# Exploring side-chain replacements in a minibinder for an acetyltransferase

The target was the [ribosomal protein bS18]-alanine N-acetyltransferase from Desulfovibrionaceae, possibly a single domain of it.

Target sequence: MKQQSFDVSGPLRLTPRDAVALSALEHLCFSSPWKLEQLERALELPHFIAYGIKYQEKLLAYISLTHIAGELEILNLATHPEARRTGLARRLLIHAVSDTRRLGAERLVLEVRTGNIPARNLYASFGMIQTGLRKHYYADTGEDALVLHKML

Starting design, a 72-residue helical minibinder: DPEAKFRSLTPEERREVYRAAQRVLLARGGGNPEQLDKAYADYLELRERGIIADFEEFARVTDFLIENFLLQ

Structure prediction before any mutation:
Amino acid sequence: MKQQSFDVSGPLRLTPRDAVALSALEHLCFSSPWKLEQLERALELPHFIAYGIKYQEKLLAYISLTHIAGELEILNLATHPEARRTGLARRLLIHAVSDTRRLGAERLVLEVRTGNIPARNLYASFGMIQTGLRKHYYADTGEDALVLHKML
Amino acid sequence: DPEAKFRSLTPEERREVYRAAQRVLLARGGGNPEQLDKAYADYLELRERGIIADFEEFARVTDFLIENFLLQ
């Protein structure tokens, strides 16, 4: 895919002041978006970390993670529909791992829907490998989850 | 005693219970049903493996972790 053609800012560490923008992007990207109040609370938590990429104050993409005892778990990775295929998700992933490795992250884990081919391809290109399968993991669809892992 | 239970676990089991506790914390207040579903799936797997005896023990251990580590 082509490199993005407009000047974006970030990745930037997100704060509770970004909760409204995060909520808006969540509603564009997910069928079960986080509620605004939950995003506000999560952004206050000491082990919850989020990074975003913005264009002219608009949040175009974000990644959220938790980092506890050397384990980094990706919770969400989303790109605004109009900014997809511009490499923002990969930039966020690279930045998040690099930044948290300085904080002692030793391993990366996540669950991904079996049908989410774009995310699976991204994670495979990042060197993540499947270490498990959780059957009927997602309540909304009954879909399985792949458990992916990488030592950092 | 939830602390004693937690300390009796292997390092890998502790990581799994920490992850479940974080999911419980993130789901508080009815925020994200996916996190709640993930936490419940964690509980079921931990119970099937004999790591956690029942839901009450799961709740006590996860509350202990939330209150003592994840909020501060």

The target's site combined nonpolar residues (Trp34, Leu45, Ile68, Leu75), acidic strand residues (Glu71, Glu73, Glu111), basic ones (Arg107, Arg134) and a loop carrying Tyr137 and Tyr138.

All structures and outcomes here were computed, and none came from an assay. Each variant was built on the template, meaning the best design so far, and every replacement was in the binder.

## Variant 1

With E12L, Q22I and K38L, the binder's predicted hold on the target loosened greatly. In the template, Glu12 formed a salt bridge with target Arg107, Gln22 rested on target Thr66 and Ile68, and Lys38 lay against target Tyr137. The variant could not be placed reliably, so its new contacts were unknown. The starting design remained the template.

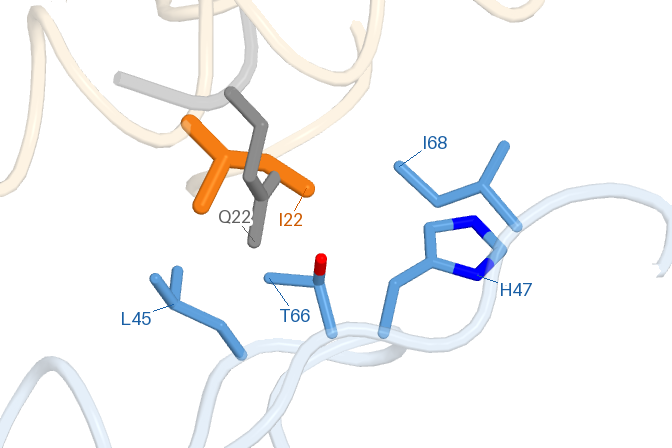
Q22I near target Thr66 and Ile68, with the old side chain gray, the new one orange and target residues blue. Each close-up shows one of several predicted models, with close polar atoms joined by dashes; some don't hold up in repeat predictions, and the text doesn't count them.

## Variant 2

I'd call R19M, R23F and E34D a heavy loser for predicted binding. In helix 2, Arg19 had paired with target Glu71, and Arg23 with target Glu73 and Glu111. No dependable pose emerged, but removing both positive charges beside this acidic patch may have been costly.

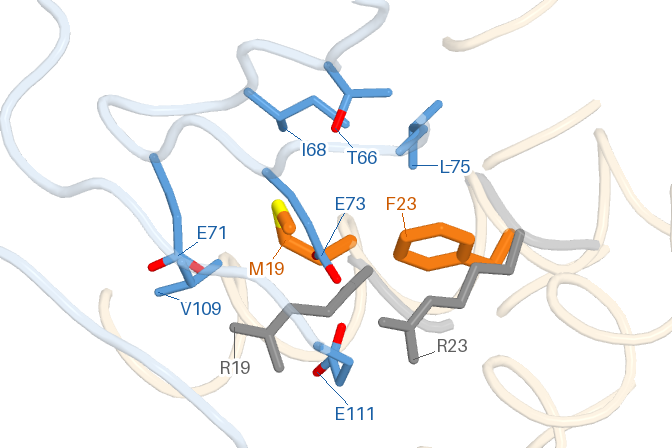
R19M and R23F near target Glu71, Glu73 and Glu111.

## Variant 3

The binder bearing R19Y, E34D and D37E was predicted to underperform the template badly. Both acidic replacements preserved charge, whereas tyrosine could not reproduce Arg19's salt bridge to target Glu71. That made position 19 a suspect, although the binding mode was unresolved.

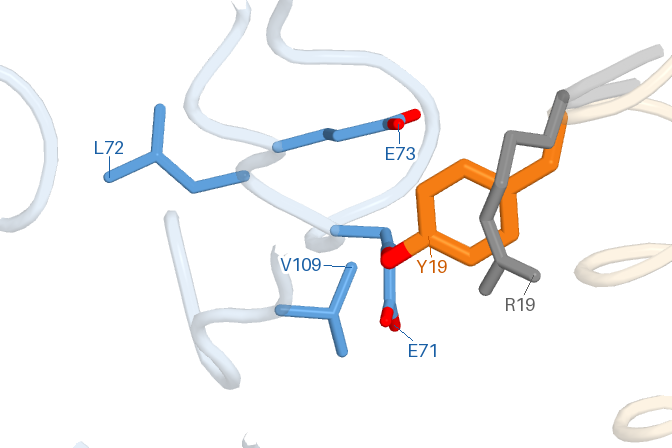
R19Y near target Glu71, Glu73 and Val109.

## Variant 4

Against the template, the A27P, N32R and E34Q variant lost on predicted affinity. Asn32 had leaned on target Trp34, and Glu34 on target Tyr138. The new pose was uncertain, but proline lacks a backbone NH and may have disturbed helix 2.

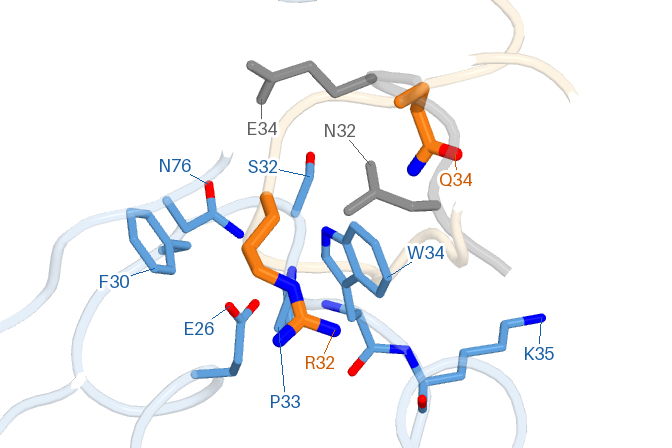
N32R and E34Q, superimposed on the template's pose, near target Ser32, Pro33 and Trp34.

## Variant 5

With R23K, R28S and L71Y, the modelled hold loosened. Lysine kept the charge of Arg23, while Arg28 and Leu71 had only grazed the target. With no trustworthy placement, the contacts left this loss unexplained.

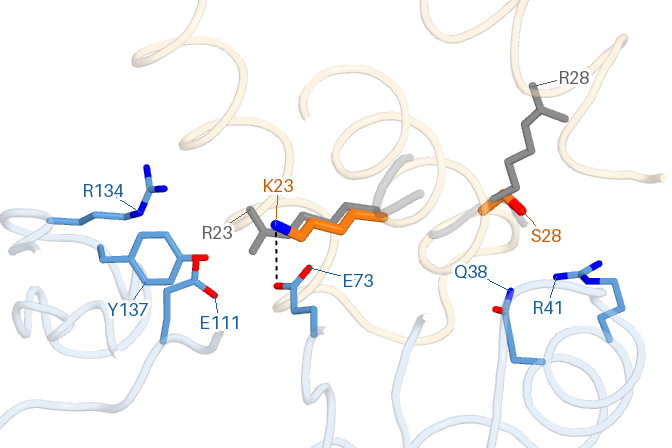
R23K and R28S near target Gln38, Arg41, Glu73 and Glu111.

## Variant 6

I'd call Q22T, G30S and N32Y a loser for predicted binding, and the pose was doubtful. Threonine, like the earlier isoleucine, branches next to the backbone. It may have suited helix 2 poorly or fallen short of target Thr66 and Ile68.

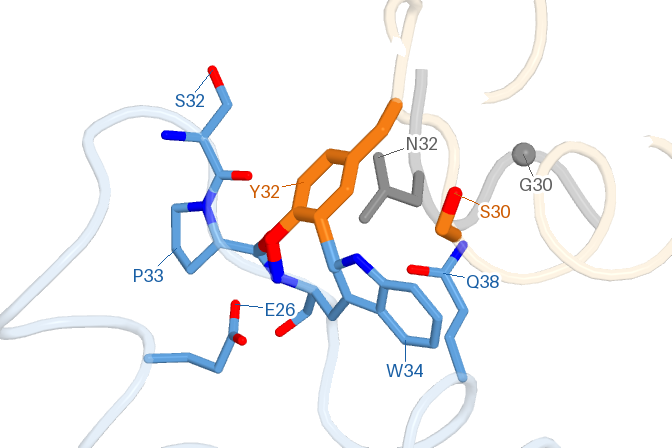
N32Y and G30S near target Pro33, Trp34 and Gln38.

## Variant 7

The binder bearing E12V, L70I and L71Y fell far below the template in predicted binding. Valine removed the charge that had paired with target Arg107, and isoleucine reshaped a helix 4 side chain touching target Ile68. Either could have mattered, but no convincing complex was obtained.

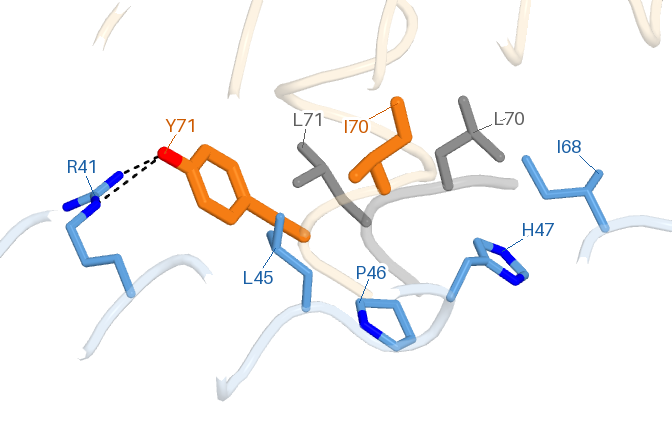
L70I and L71Y near target Leu45, Pro46, His47 and Ile68.

## Variant 8

Against the template, the R23M, L71F and Q72I variant lost heavily on predicted affinity. Methionine offered no polar group to replace Arg23 beside target Glu73, a possible cause. The other positions had merely brushed the target near Pro46, and the new arrangement was unclear.

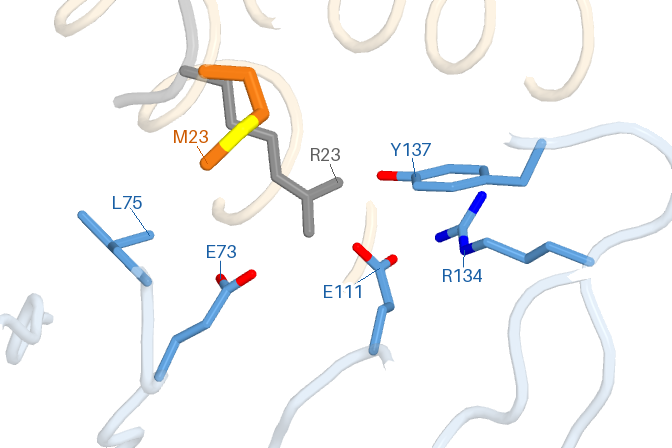
R23M near target Glu73, Glu111 and Arg134.

## Variant 9

With R15H, L26F and E45Q, the computed hold weakened sharply. Leu26 had nestled against target Trp34 and Leu75, where a rigid ring might not fit. Glutamine also gave up Glu45's charge pairing with target Arg134. No reliable pose supported either explanation.

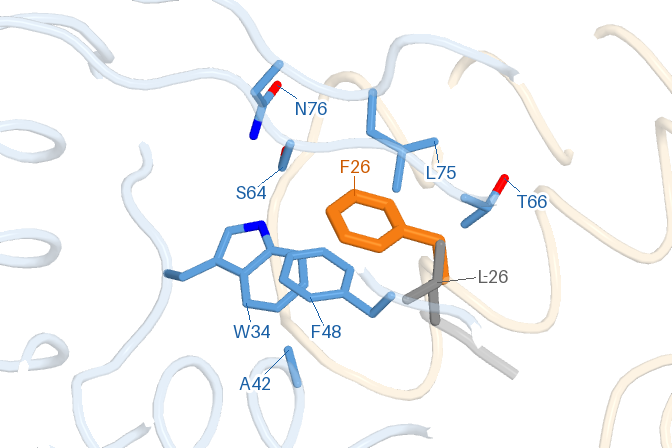
L26F near target Trp34, Phe48 and Leu75.

## Variant 10

I'd call E12K, R19M and L70I a major loser for predicted binding. Lysine put a positive charge where Glu12 had faced target Arg107, and methionine again removed Arg19's pairing with target Glu71. Electrostatics plausibly suffered, though the placement was uncertain.

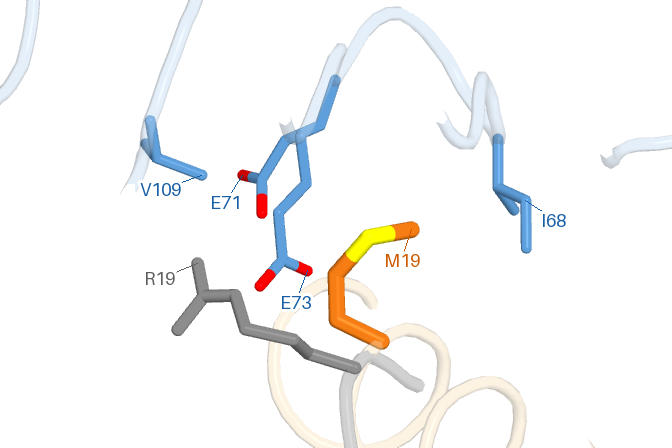
R19M near target Ile68, Glu71 and Glu73.

## Variant 11

The binder bearing R23Q, A27Q and Q35F was predicted to perform far below the template. Glutamine kept position 23 polar but uncharged, while phenylalanine added bulk where Gln35 had skimmed target Trp34 and Leu75. Without a credible pose, the cause stayed open.

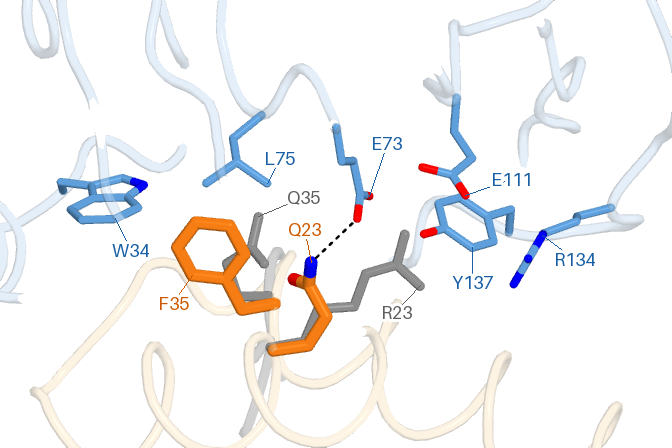
R23Q and Q35F near target Trp34, Glu73 and Leu75.

## Variant 12

Against the template, the Y18R, L26R and F69M variant lost by a wide margin on predicted affinity. Tyr18 had covered target Ile68, and Phe69's backbone had hydrogen-bonded to target His47. The pose was unresolved, but a charge at position 26 seemed ill suited to target Trp34 and Leu75.

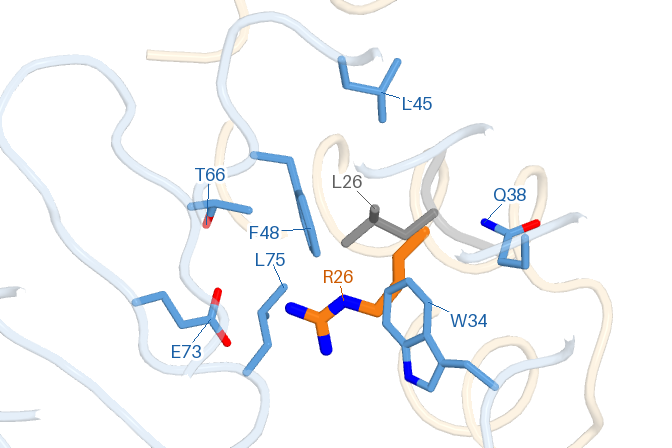
L26R, superimposed on the template's pose, near target Trp34, Phe48 and Leu75.

## Variant 13

With Q22M, R23H and A41H, the predicted hold tightened greatly. Met22 kept glutamine's contacts with target Thr66 and Ile68, and its flexible, nonpolar chain probably suited that surface. His41 retained alanine's contact with target Tyr137.

His23 traded arginine's salt bridges for a hydrogen bond and close contact with target Glu73, and no longer placed a positive charge near target Arg134. Binder Lys38 now paired with target Glu73 and binder Leu70 reached target His47, although binder Asp42 lost its bridge to target Arg134. Position 23 evidently did not require arginine here, but no replacement could be credited alone. This variant became the template.

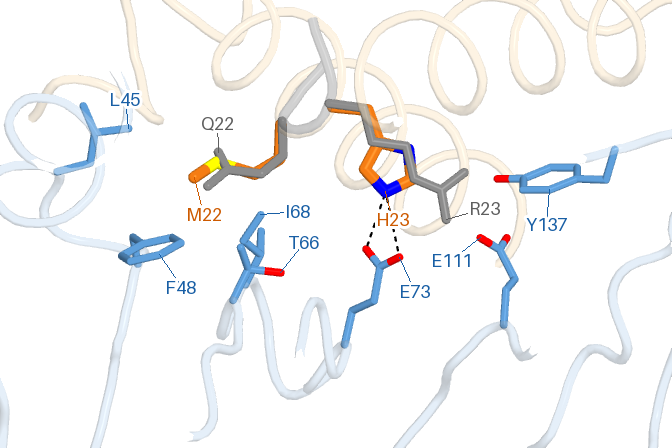
Q22M and R23H near target Thr66, Ile68 and Glu73.

## Variant 14

I'd call R19F, G29K and E45K a severe loser for predicted binding. Phenylalanine removed Arg19's bridge to target Glu71, and lysine reversed the charge that had paired Glu45 with target Arg134. Both were plausible causes, though the pose was unreliable. Variant 13 remained the template.

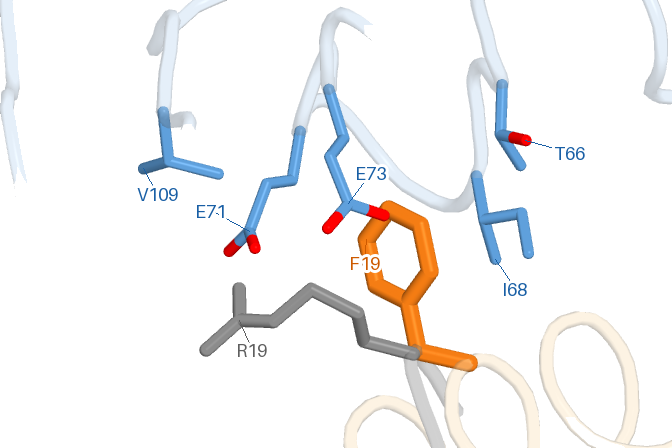
R19F near target Glu71, Glu73 and Val109.

## Variant 15

The binder bearing R14K, Y18R and G30V outperformed the template in predicted binding. Position 14 had no lasting target contact before or after. Arg18 kept tyrosine's contact with target Ile68 and added target Ala69, suggesting that Y18R had not by itself sunk variant 12.

Gly30 had offered a backbone hydrogen bond to target Gln38. Val30 instead settled against target Trp34, Gln38, Arg41 and Ala42, with a backbone bond to Arg41, probably filling space that glycine left empty. Binder Gly31 took up the bond to target Gln38, and binder His41 and Asp42 engaged target Arg134, while binder Leu26 left target Trp34. All three replacements entered the template.

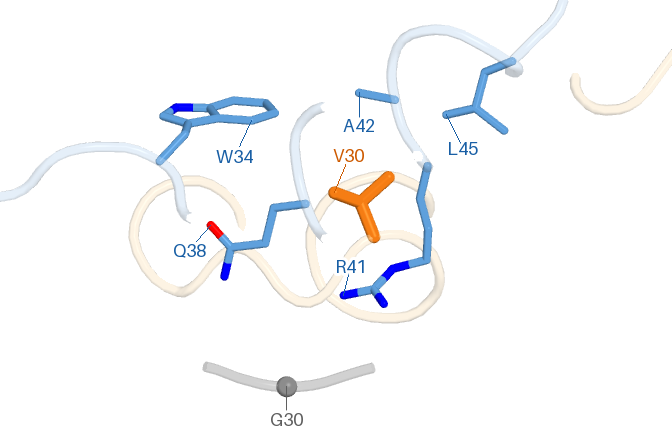
G30V, with the two binders superimposed, near target Trp34, Gln38, Arg41 and Ala42.

## Variant 16

Against the template, the R15L, E34D and F69Y variant lost on predicted affinity. Leu15 touched target Ala69 instead of Arg107, so removing a like-charge pairing also removed a contact. Asp34 remained peripheral, and Tyr69 only brushed target His47, without the earlier backbone hydrogen bond. Binder Leu26 regained target Trp34, but Val30 slipped off target Arg41 and Ala42, and Arg19 off target Val109. These losses may have outweighed the gains, and the template was kept.

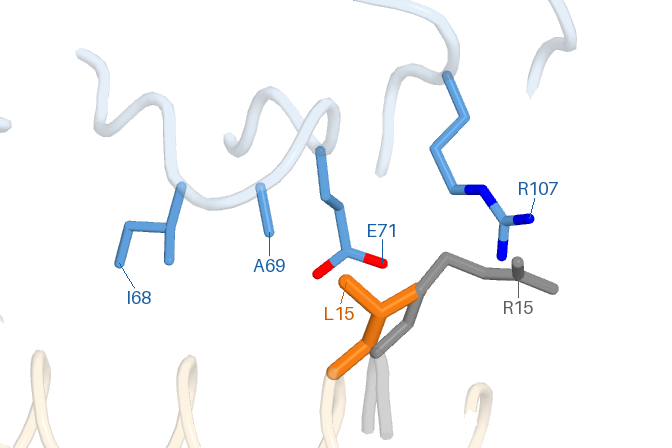
R15L near target Ile68, Ala69 and Arg107.

## What the target wants from a binder

Variant 15 was the best design, with a confidently modelled interface and far better predicted binding than the start. It carried R14K, Y18R, Q22M, R23H, G30V and A41H.

Final sequence: DPEAKFRSLTPEEKREVRRAAMHVLLARGVGNPEQLDKAYHDYLELRERGIIADFEEFARVTDFLIENFLLQ

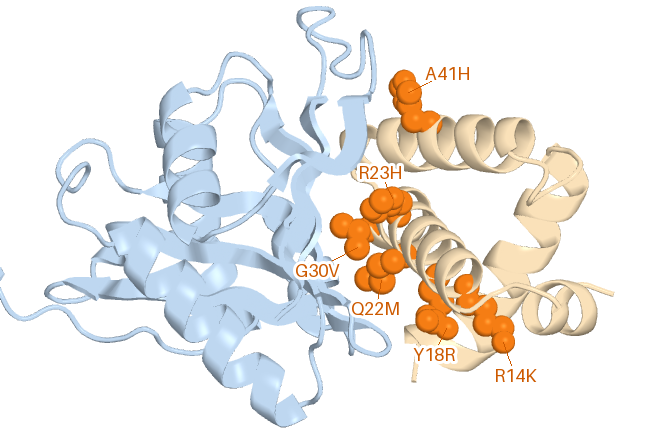
The final complex, with the target pale blue, the binder pale orange and side chains that differ from the start as orange spheres.

Along binder helix 2, the predictions favored arginine at 19 for target Glu71 and histidine at 23 for target Glu73. They favored nonpolar contact from Met22 on target Thr66 and Ile68, Leu25 on target Leu45, and Val30 beside target Trp34 and Ala42, with the long Arg18 also covering target Ile68.

In helix 3, they favored a positive Lys38 for target Glu73 and Glu111, His41 against target Tyr137, and acids at 42 and 45 for target Arg134. In helix 4, Phe69's backbone and Leu70's side chain engaged target His47.

The predictions disfavored variants that replaced Arg19 with an uncharged residue, removed the acid at 12 or 45, enlarged Leu26, or put isoleucine or threonine at 22. Because replacements always came in groups, these preferences remain inferences about individual positions.